Biochemist: The target is a ketosteroid isomerase homolog from Actinomycetes: MTPQQAADRLLAAFAAHDTAGYFACFAGDATFLFHTTPGLLRSRSDYEQLWYGWESDGFRVLSCTSSDQDMRVYGDTAIFTHSVRTIVFSDGAEQTLTERETIVFRHDGDQWLAVHEHLSGDPS

The starting nanobody, numbered sequentially like the target, is: QVQLVESGGGSVQAGGSLRLSCAASGNLRFTEMYGWFRQAPGKEREGVAALNVYDGVTYYADSVKGRFTVSLDNAKNTVYLQMNSLKPEDTALYYCAARLISRFPIKNPFGGYQYWGQGTQVTVSA

Folding the sequences together gives this model.
């Protein structure tokens, strides 16, 4: 598996709202920094619990389009950056989000797992 | 997992007051908002009052503004709804709810709530 294949797998699972496939792309000790939440999420389990909670209120990812992708490999670490346009259903309505994202992958056996996601809004 | 248990409901004459309590327990570290909602017979559930845990900002439906006050006792993890100057149209089943932090923005202070109590009845007679 290449780092680009790992990024493609993660993006496809997220875009399809494939919850099991999406979280399988992350290491258990992954961390998450979202511009819309306070502080750092310190494990995949923390993010999973939030995601299941959002799903119970009807949250779904409807589409996700990635652009301006860049992948840089530094030994067993890879840094992926891209712009994303995401359509979600949340709180009874569709929302369109335009964001920039960094995902850090770590080589783990014969695969690459995400260990950090940093999500920011577009510059204005 | 958040559990919410309401209490303090009852019957009161118009012009009277009641104080509802909501005891929150479980894993509360991701809770950003507590809200009070109500549902009258034959009507849709509506938001009444809400409080942001991080900055203490409160929100109210226009129909209760100036009469109802939401507050939080962090030490007891208990949310209160003080209801004054009660009217017959305030008669409803009142629910406490909790909203988690979200990666996806939610503009409506009464939207996106994931955890709900069983409700406590408030009846206001003329």
């Amino acid at each position: 598996m290449t780092p680009q294949q790992a990024a493609d797998r993660l993006l496809a699972a997220f875009a399809a709202h494939d919850t099991a496939g999406y979280f399988a792309c992350f290491a258990g000790d992954a961390t998450f920094l979202f511009h819309t939440t306070p502080g750092l999420l310190r494990s995949r389990s923390d993010y999973e619990q939030l995601w299941y909670g959002w799903e119970s209120d009807g949250f779904r990812v409807l589409s996700c389009t990635s652009s301006d992708q860049d992948m840089r490999v530094y030994g067993d670490t890879a840094i992926f950056t891209h712009s994303v346009r995401t359509i979600v259903f949340s709180d009874g309505a569709e929302q369109t989000l335009t964001e920039r994202e960094t995902i850090v992958f770590r080589h783990d056996g014969d695969q690459w797992l995400a260990v950090h996601e940093h999500l920011s809004g577009d510059p204005s | 997992q958040v559990q919410l248990v309401e209490s303090g409901g009852g019957s009161v004459q118009a012009g009277g007051s009641l104080r509802l309590s909501c005891a929150a327990s479980g894993n509360l570290r991701f809770t950003e908002m507590y809200g009070w909602f109500r549902q009258a017979p034959g009507k849709e559930r509506e938001g009444v009052a809400a409080l942001n845990v991080y900055d203490g900002v409160t929100y109210y439906a226009d129909s209760v503004k100036g009469r109802f006050t939401v507050s939080l006792d962090n030490a007891k993890n208990t949310v209160y709804l003080q209801m004054n100057s009660l009217k017959p149209e305030d008669t409803a089943l009142y629910y406490c709810a909790a909203r988690l932090i979200s990666r996806f923005p939610i503009k409506n202070p009464f939207g996106g709530y994931q955890y709900w109590g069983q409700g406590t009845q408030v009846t206001v007679s003329a």

Structural biologist: Every structure and effect here comes from a computed prediction, not a measurement.

Biochemist: The first variant has R to A at position 29 in CDR1, plus S to R at 102 and F to R at 104 in CDR3. R29 forms a salt bridge with target D46, S102 contacts target T36 and W54, and F104 rests against target W54, F59, V88 and L97. Is this bad news for predicted binding?

Structural biologist: Yes, very bad. No reliable pose emerges. Losing a salt bridge and putting charge into a hydrophobic patch could both contribute. The starting design remains our reference, the best so far.

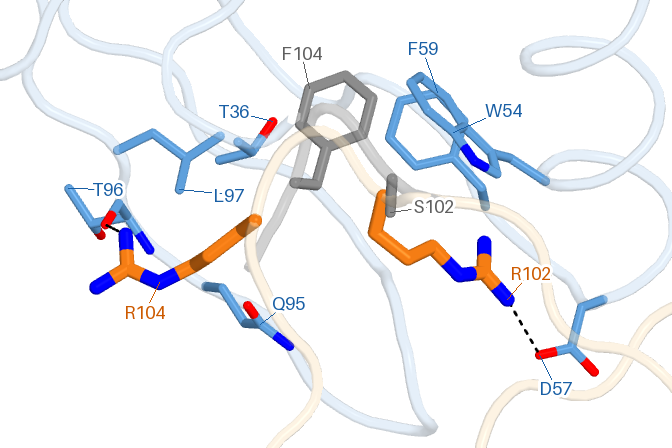
F104R and S102R near target T36, W54, F59 and L97, with old side chains gray, new ones orange and target residues blue. Each close-up shows one of several predicted models, with close polar atoms joined by dashes; only those that persist from model to model count as bonds in the text.

Biochemist: Next is F to Y at position 30 and G to E at 111. F30 lies against target L41, D46 and L50, while G111 grazes target D91. Predicted gain, loss or no change?

Structural biologist: Loss. Y30 adds hydrogen bonds to target D46 and the R42 backbone, but the binder's R29 salt bridge and S102's bond to target T36 disappear. The tyrosine may displace R29, and E111 may sit poorly near an aspartate.

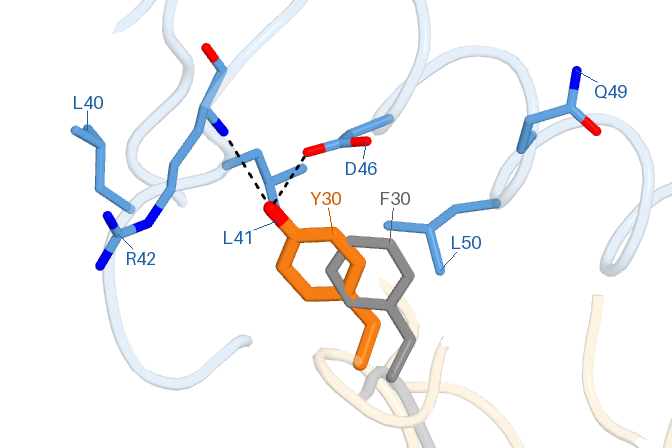
F30Y beside target L41, R42, D46 and L50.

Biochemist: Take Y to L at position 54 in CDR2 and R to E at 103. Binder Y54 touches target P38. R103 nestles among the target's F14, F34, W54 and L119, hydrogen-bonds to Y22, Y47 and T36, and pairs with E101 and E117. What happens to predicted affinity?

Structural biologist: It falls sharply, and the pose changes. L54 has no stable contact, and E103 lies by target T36, close to the like charge of E99. An acidic pocket probably repels glutamate.

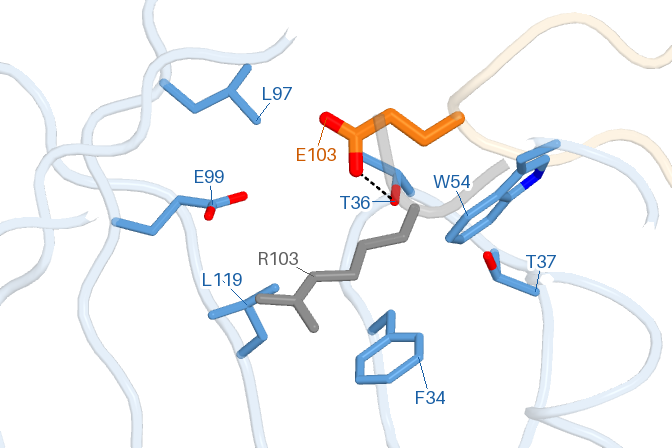
R103E near target T36, W54 and E99.

Biochemist: Now F to M at position 104, G to K at 111 and G to R at 112. F104 occupies the hydrophobic patch, and the glycines skim target D91, with G112 also near D57. How does modelled binding change?

Structural biologist: It erodes badly, leaving no trustworthy pose. Methionine may be too flexible, or the long basic side chains may disturb the loop; these effects cannot be separated.

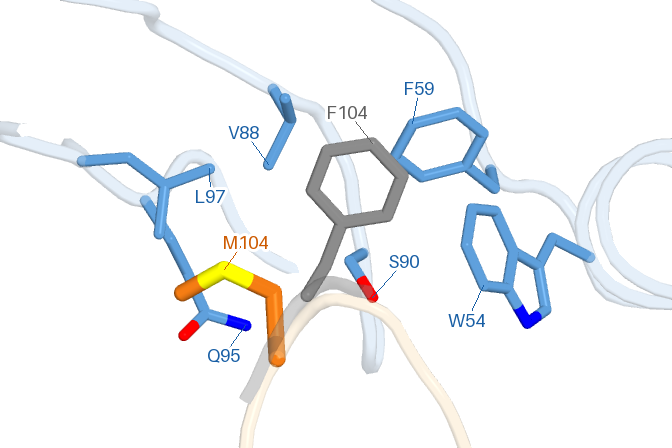
F104M by target W54, F59, V88 and L97.

Biochemist: Consider R to S at position 29 and Q to D at 114. R29 pairs with target D46, and Q114 leans on target G53. Would this variant be expected to outcompete the reference?

Structural biologist: No, it would plausibly lose by a wide margin. Its pose is uncertain. Serine cannot keep the salt bridge, and D114 could bring negative charge toward target D57.

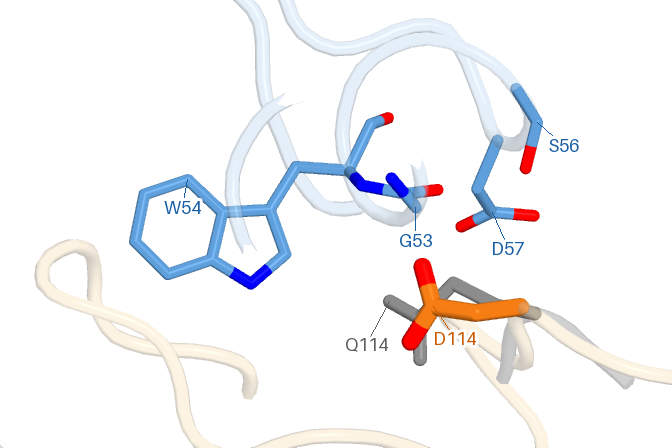
Q114D near target G53, S56 and D57.

Biochemist: Then I to S at position 101 and S to R at 102. I101 packs against target T37, P38 and L50, while S102 touches target W54 and bonds through its backbone to T36. Is that bad news for modelled binding?

Structural biologist: Yes, decidedly. R102 gains a salt bridge to target D57 and a hydrogen bond to S90, but S101 lets go of target P38 and L50, and the binder's F104 and P105 lose some packing. The polar gains apparently cannot repay the hydrophobic losses.

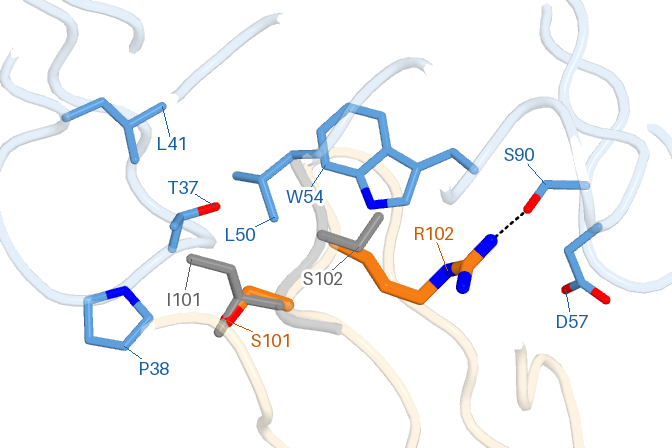
I101S and S102R among target T37, P38, L50, W54 and D57.

Biochemist: What about L to I at position 100 and I to L at 101? Both touch target L50, and I101 also meets T37 and P38. Gain, loss or no change in the prediction?

Structural biologist: A large loss, with no dependable pose. Hydrophobicity is preserved, so side-chain branching may matter at one or both positions.

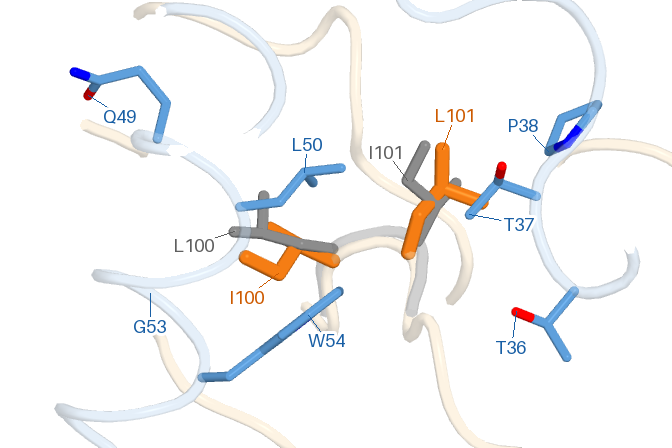
L100I and I101L near target T37, P38 and L50.

Biochemist: Another variant has F to I at position 104, I to R at 106 and K to L at 107. F104 sits in the hydrophobic patch, I106 touches target D91, and K107 has no persistent partner. What does this do to computed affinity?

Structural biologist: It raises it, and this becomes the reference. I104 keeps target F59, V88 and L97 while releasing W54, and R106 forms a salt bridge with target D91. L107 stays unengaged, and the binder's R103 loses target E101 and L119 but packs against Y47. Matching D91's charge is a plausible benefit, though no mutation is tested alone.

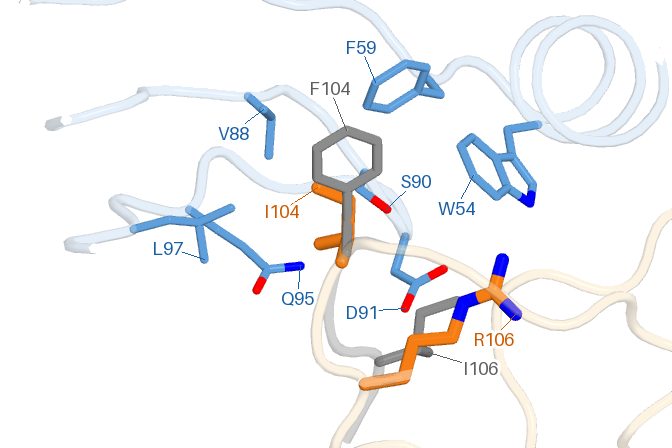
F104I and I106R with target F59, V88, D91 and L97.

Biochemist: On that background, take N to S at position 108 and G to S at 112. N108 has no lasting contact, and G112's backbone bonds to target D91. How does predicted binding change?

Structural biologist: It gets a boost, so both serines carry forward. S112 hydrogen-bonds to target D57 and D91, while S108 only brushes D91. The binder's L107 now engages D91 too, suggesting that the loop settles more closely around this aspartate.

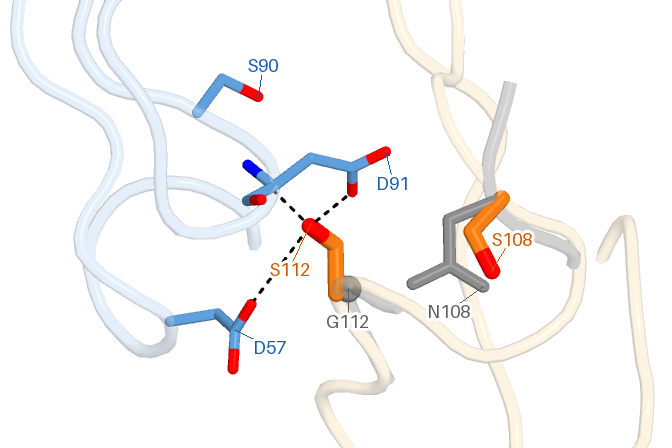
G112S and N108S near target D57, S90 and D91.

Biochemist: Next, R to F at position 103 and Y to F at 113. R103 sits among the target's aromatic rings, bonding to Y22, Y47 and E117, while Y113 grazes target D57. Would this be predicted to outcompete the reference?

Structural biologist: No, it would plausibly trail far behind. F103 packs against target F34, W54, F59, L97 and L119, but lacks the tyrosine hydrogen bonds and the salt bridge. F113 still just grazes D57. Hydrophobic filling seems insufficient for this pocket.

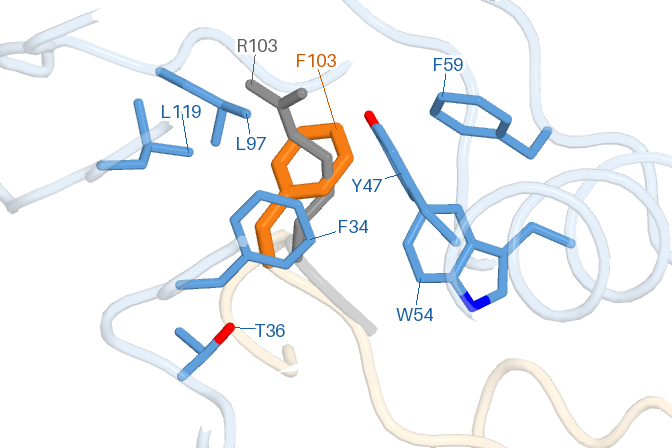
R103F among target F34, W54, F59, L97 and L119.

Biochemist: Now I to D at position 101, S to G at 102 and L to H at 107. I101 covers target T37, P38 and L50, S102 touches target T36 and W54, and L107 contacts target D91 and Q95. Bad news for predicted binding?

Structural biologist: Yes, severely. D101 abandons target P38 and L50, G102 stops packing against target W54, and H107 hardly reaches target D91. The binder's R103 also loses target F14, Y22 and F34, so its neighbours may help position it.

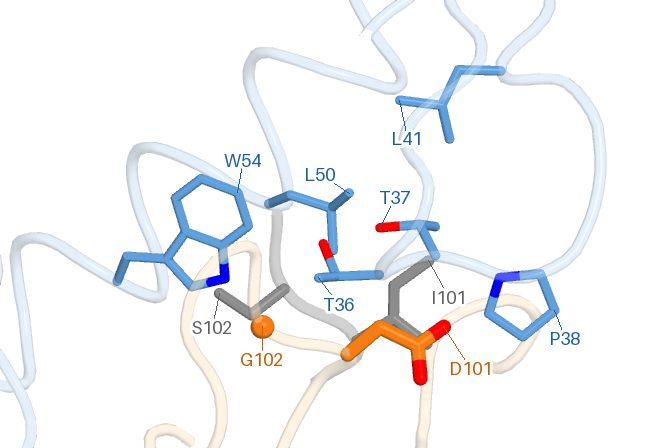
I101D and S102G near target T36, P38, L50 and W54.

Biochemist: Consider G to L at position 111 and Q to H at 114. G111 skims target D91, and Q114 rests on target G53. Computed gain, loss or no change?

Structural biologist: Gain, making this the reference. L111 packs against target D91. H114 keeps target G53, lies against D57 and hydrogen-bonds to S56 and D57, while the binder's L100 reaches target W54. This broader coverage probably outweighs the hydrogen bonds lost at binder N27 and S112.

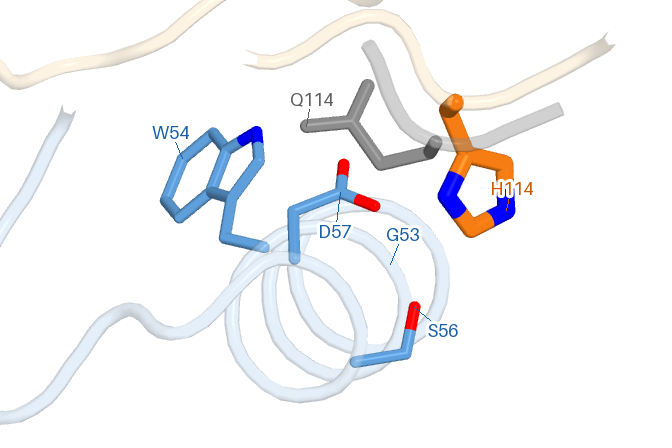
Q114H beside target G53, S56 and D57.

Biochemist: Then R to S at position 103 and L to H at 107. R103 occupies the aromatic, acidic pocket, and L107 contacts target D91 and Q95. What happens to modelled affinity?

Structural biologist: It drops steeply. S103 touches only target W54 and F59, H107 has no stable partner, and nearby packing loosens. Serine is presumably too short for the pocket, and it offers no charge to target E117.

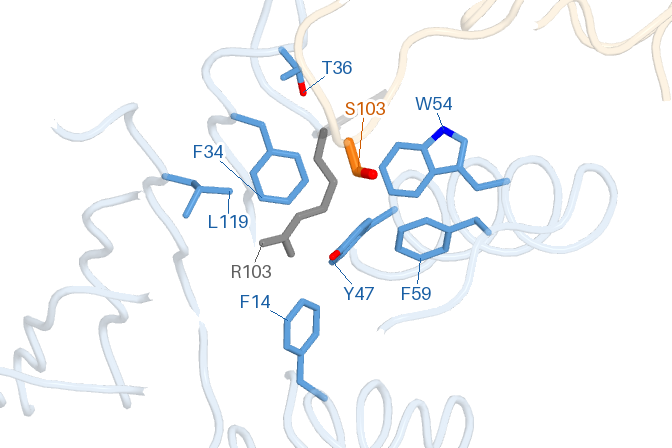
R103S with target F34, Y47, W54 and F59.

Biochemist: Take Y to K at position 54, I to F at 101 and L to K at 111. Binder Y54 touches target P38, I101 covers target T37, P38 and L50, and L111 meets target D91. How does computed binding change?

Structural biologist: It erodes greatly. K54 scarcely reaches target P38, F101 loses target L50, and K111 touches target D91 without forming a salt bridge. The binder's L100 and S102 stop packing against target W54, perhaps because the larger ring shifts the loop.

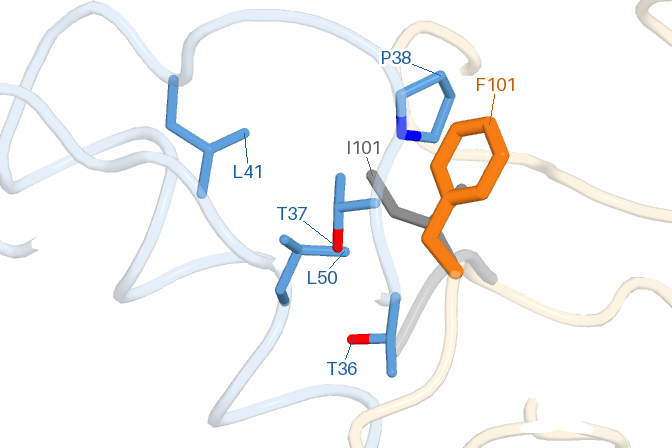
I101F near target T37, P38 and L50.

Biochemist: What about P to R at position 105, S to V at 112 and Y to R at 113? P105 packs against target T36 and L97, S112 bonds to target D91, and Y113 brushes target D57. Would this be expected to outcompete the reference?

Structural biologist: No, it would plausibly lose heavily. R105 only grazes target T36, V112 touches target D91 without the hydrogen bond, and R113 finds no steady partner. The binder's R103 shifts as well, so proline's rigidity may help shape the loop.

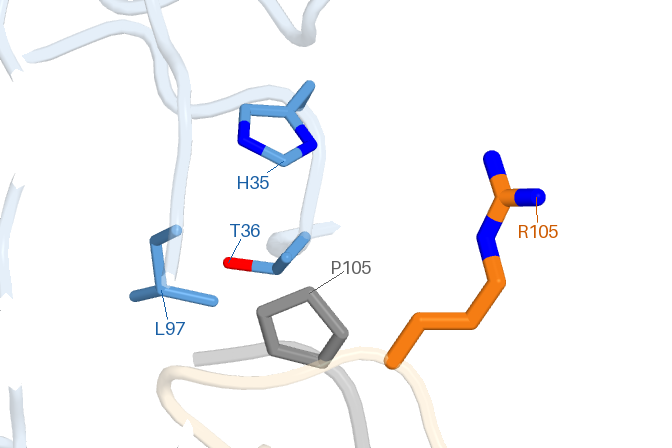
P105R beside target H35, T36 and L97.

Biochemist: Now S to R at position 102 and L to F at 107. S102 contacts target T36 and W54, and L107 contacts target D91 and Q95. Is this bad news for predicted binding?

Structural biologist: Yes, very. R102 pairs with target D91 but gives up T36 and W54, F107 has no stable contact, and the binder's L100 and I101 lose packing. Every variant with R102 fares far worse, suggesting a small residue fits better, though other mutations always accompany it.

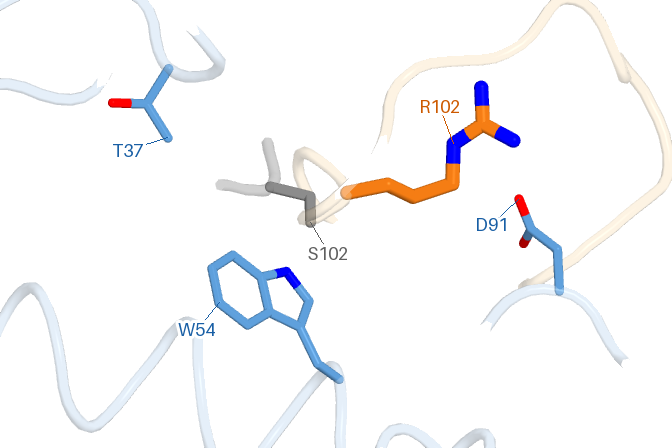
S102R near target T37, W54 and D91.

Biochemist: Which design is best overall?

Structural biologist: The one combining I104, R106, L107, S108, L111, S112 and H114, which has a confidently modelled interface and is predicted to bind far better than the start: QVQLVESGGGSVQAGGSLRLSCAASGNLRFTEMYGWFRQAPGKEREGVAALNVYDGVTYYADSVKGRFTVSLDNAKNTVYLQMNSLKPEDTALYYCAARLISRIPRLSPFLSYHYWGQGTQVTVSA

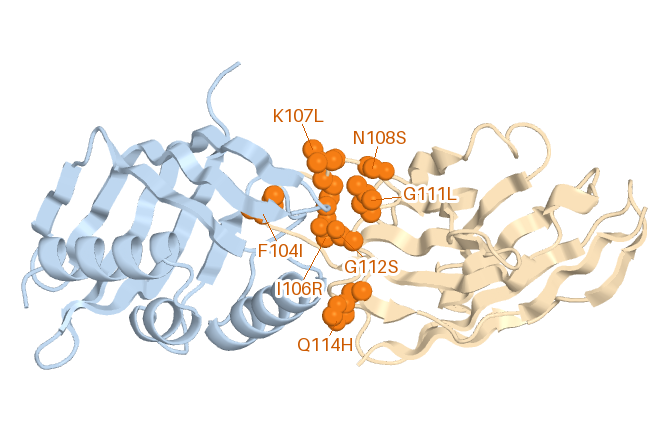
The whole final complex, with the target pale blue, the binder pale orange and side chains that differ from the start as orange spheres.

Biochemist: So what does this target want from a binder?

Structural biologist: The predictions favor an interface carried by CDR3, though individual preferences are inferred from grouped mutations. At its centre, R103 suits the target pocket lined by F14, Y22, F34, Y47, W54 and E117. Around it, they favor hydrophobic L100 and I101 over target L50, a small serine at 102, isoleucine at 104 against target F59, V88 and L97, and proline at 105.

Target D91 suits a positive charge at 106, leucines at 107 and 111, and a small hydrogen-bond donor at 112. Histidine at 114 complements target S56 and D57. Outside CDR3, the favored designs keep R29 paired with target D46, and aromatic F30 and Y54 against target L41 and P38, respectively.

The predictions argue against replacing R103, reshaping or charging position 101, enlarging position 102, and adding polar contacts at the expense of the loop's hydrophobic packing.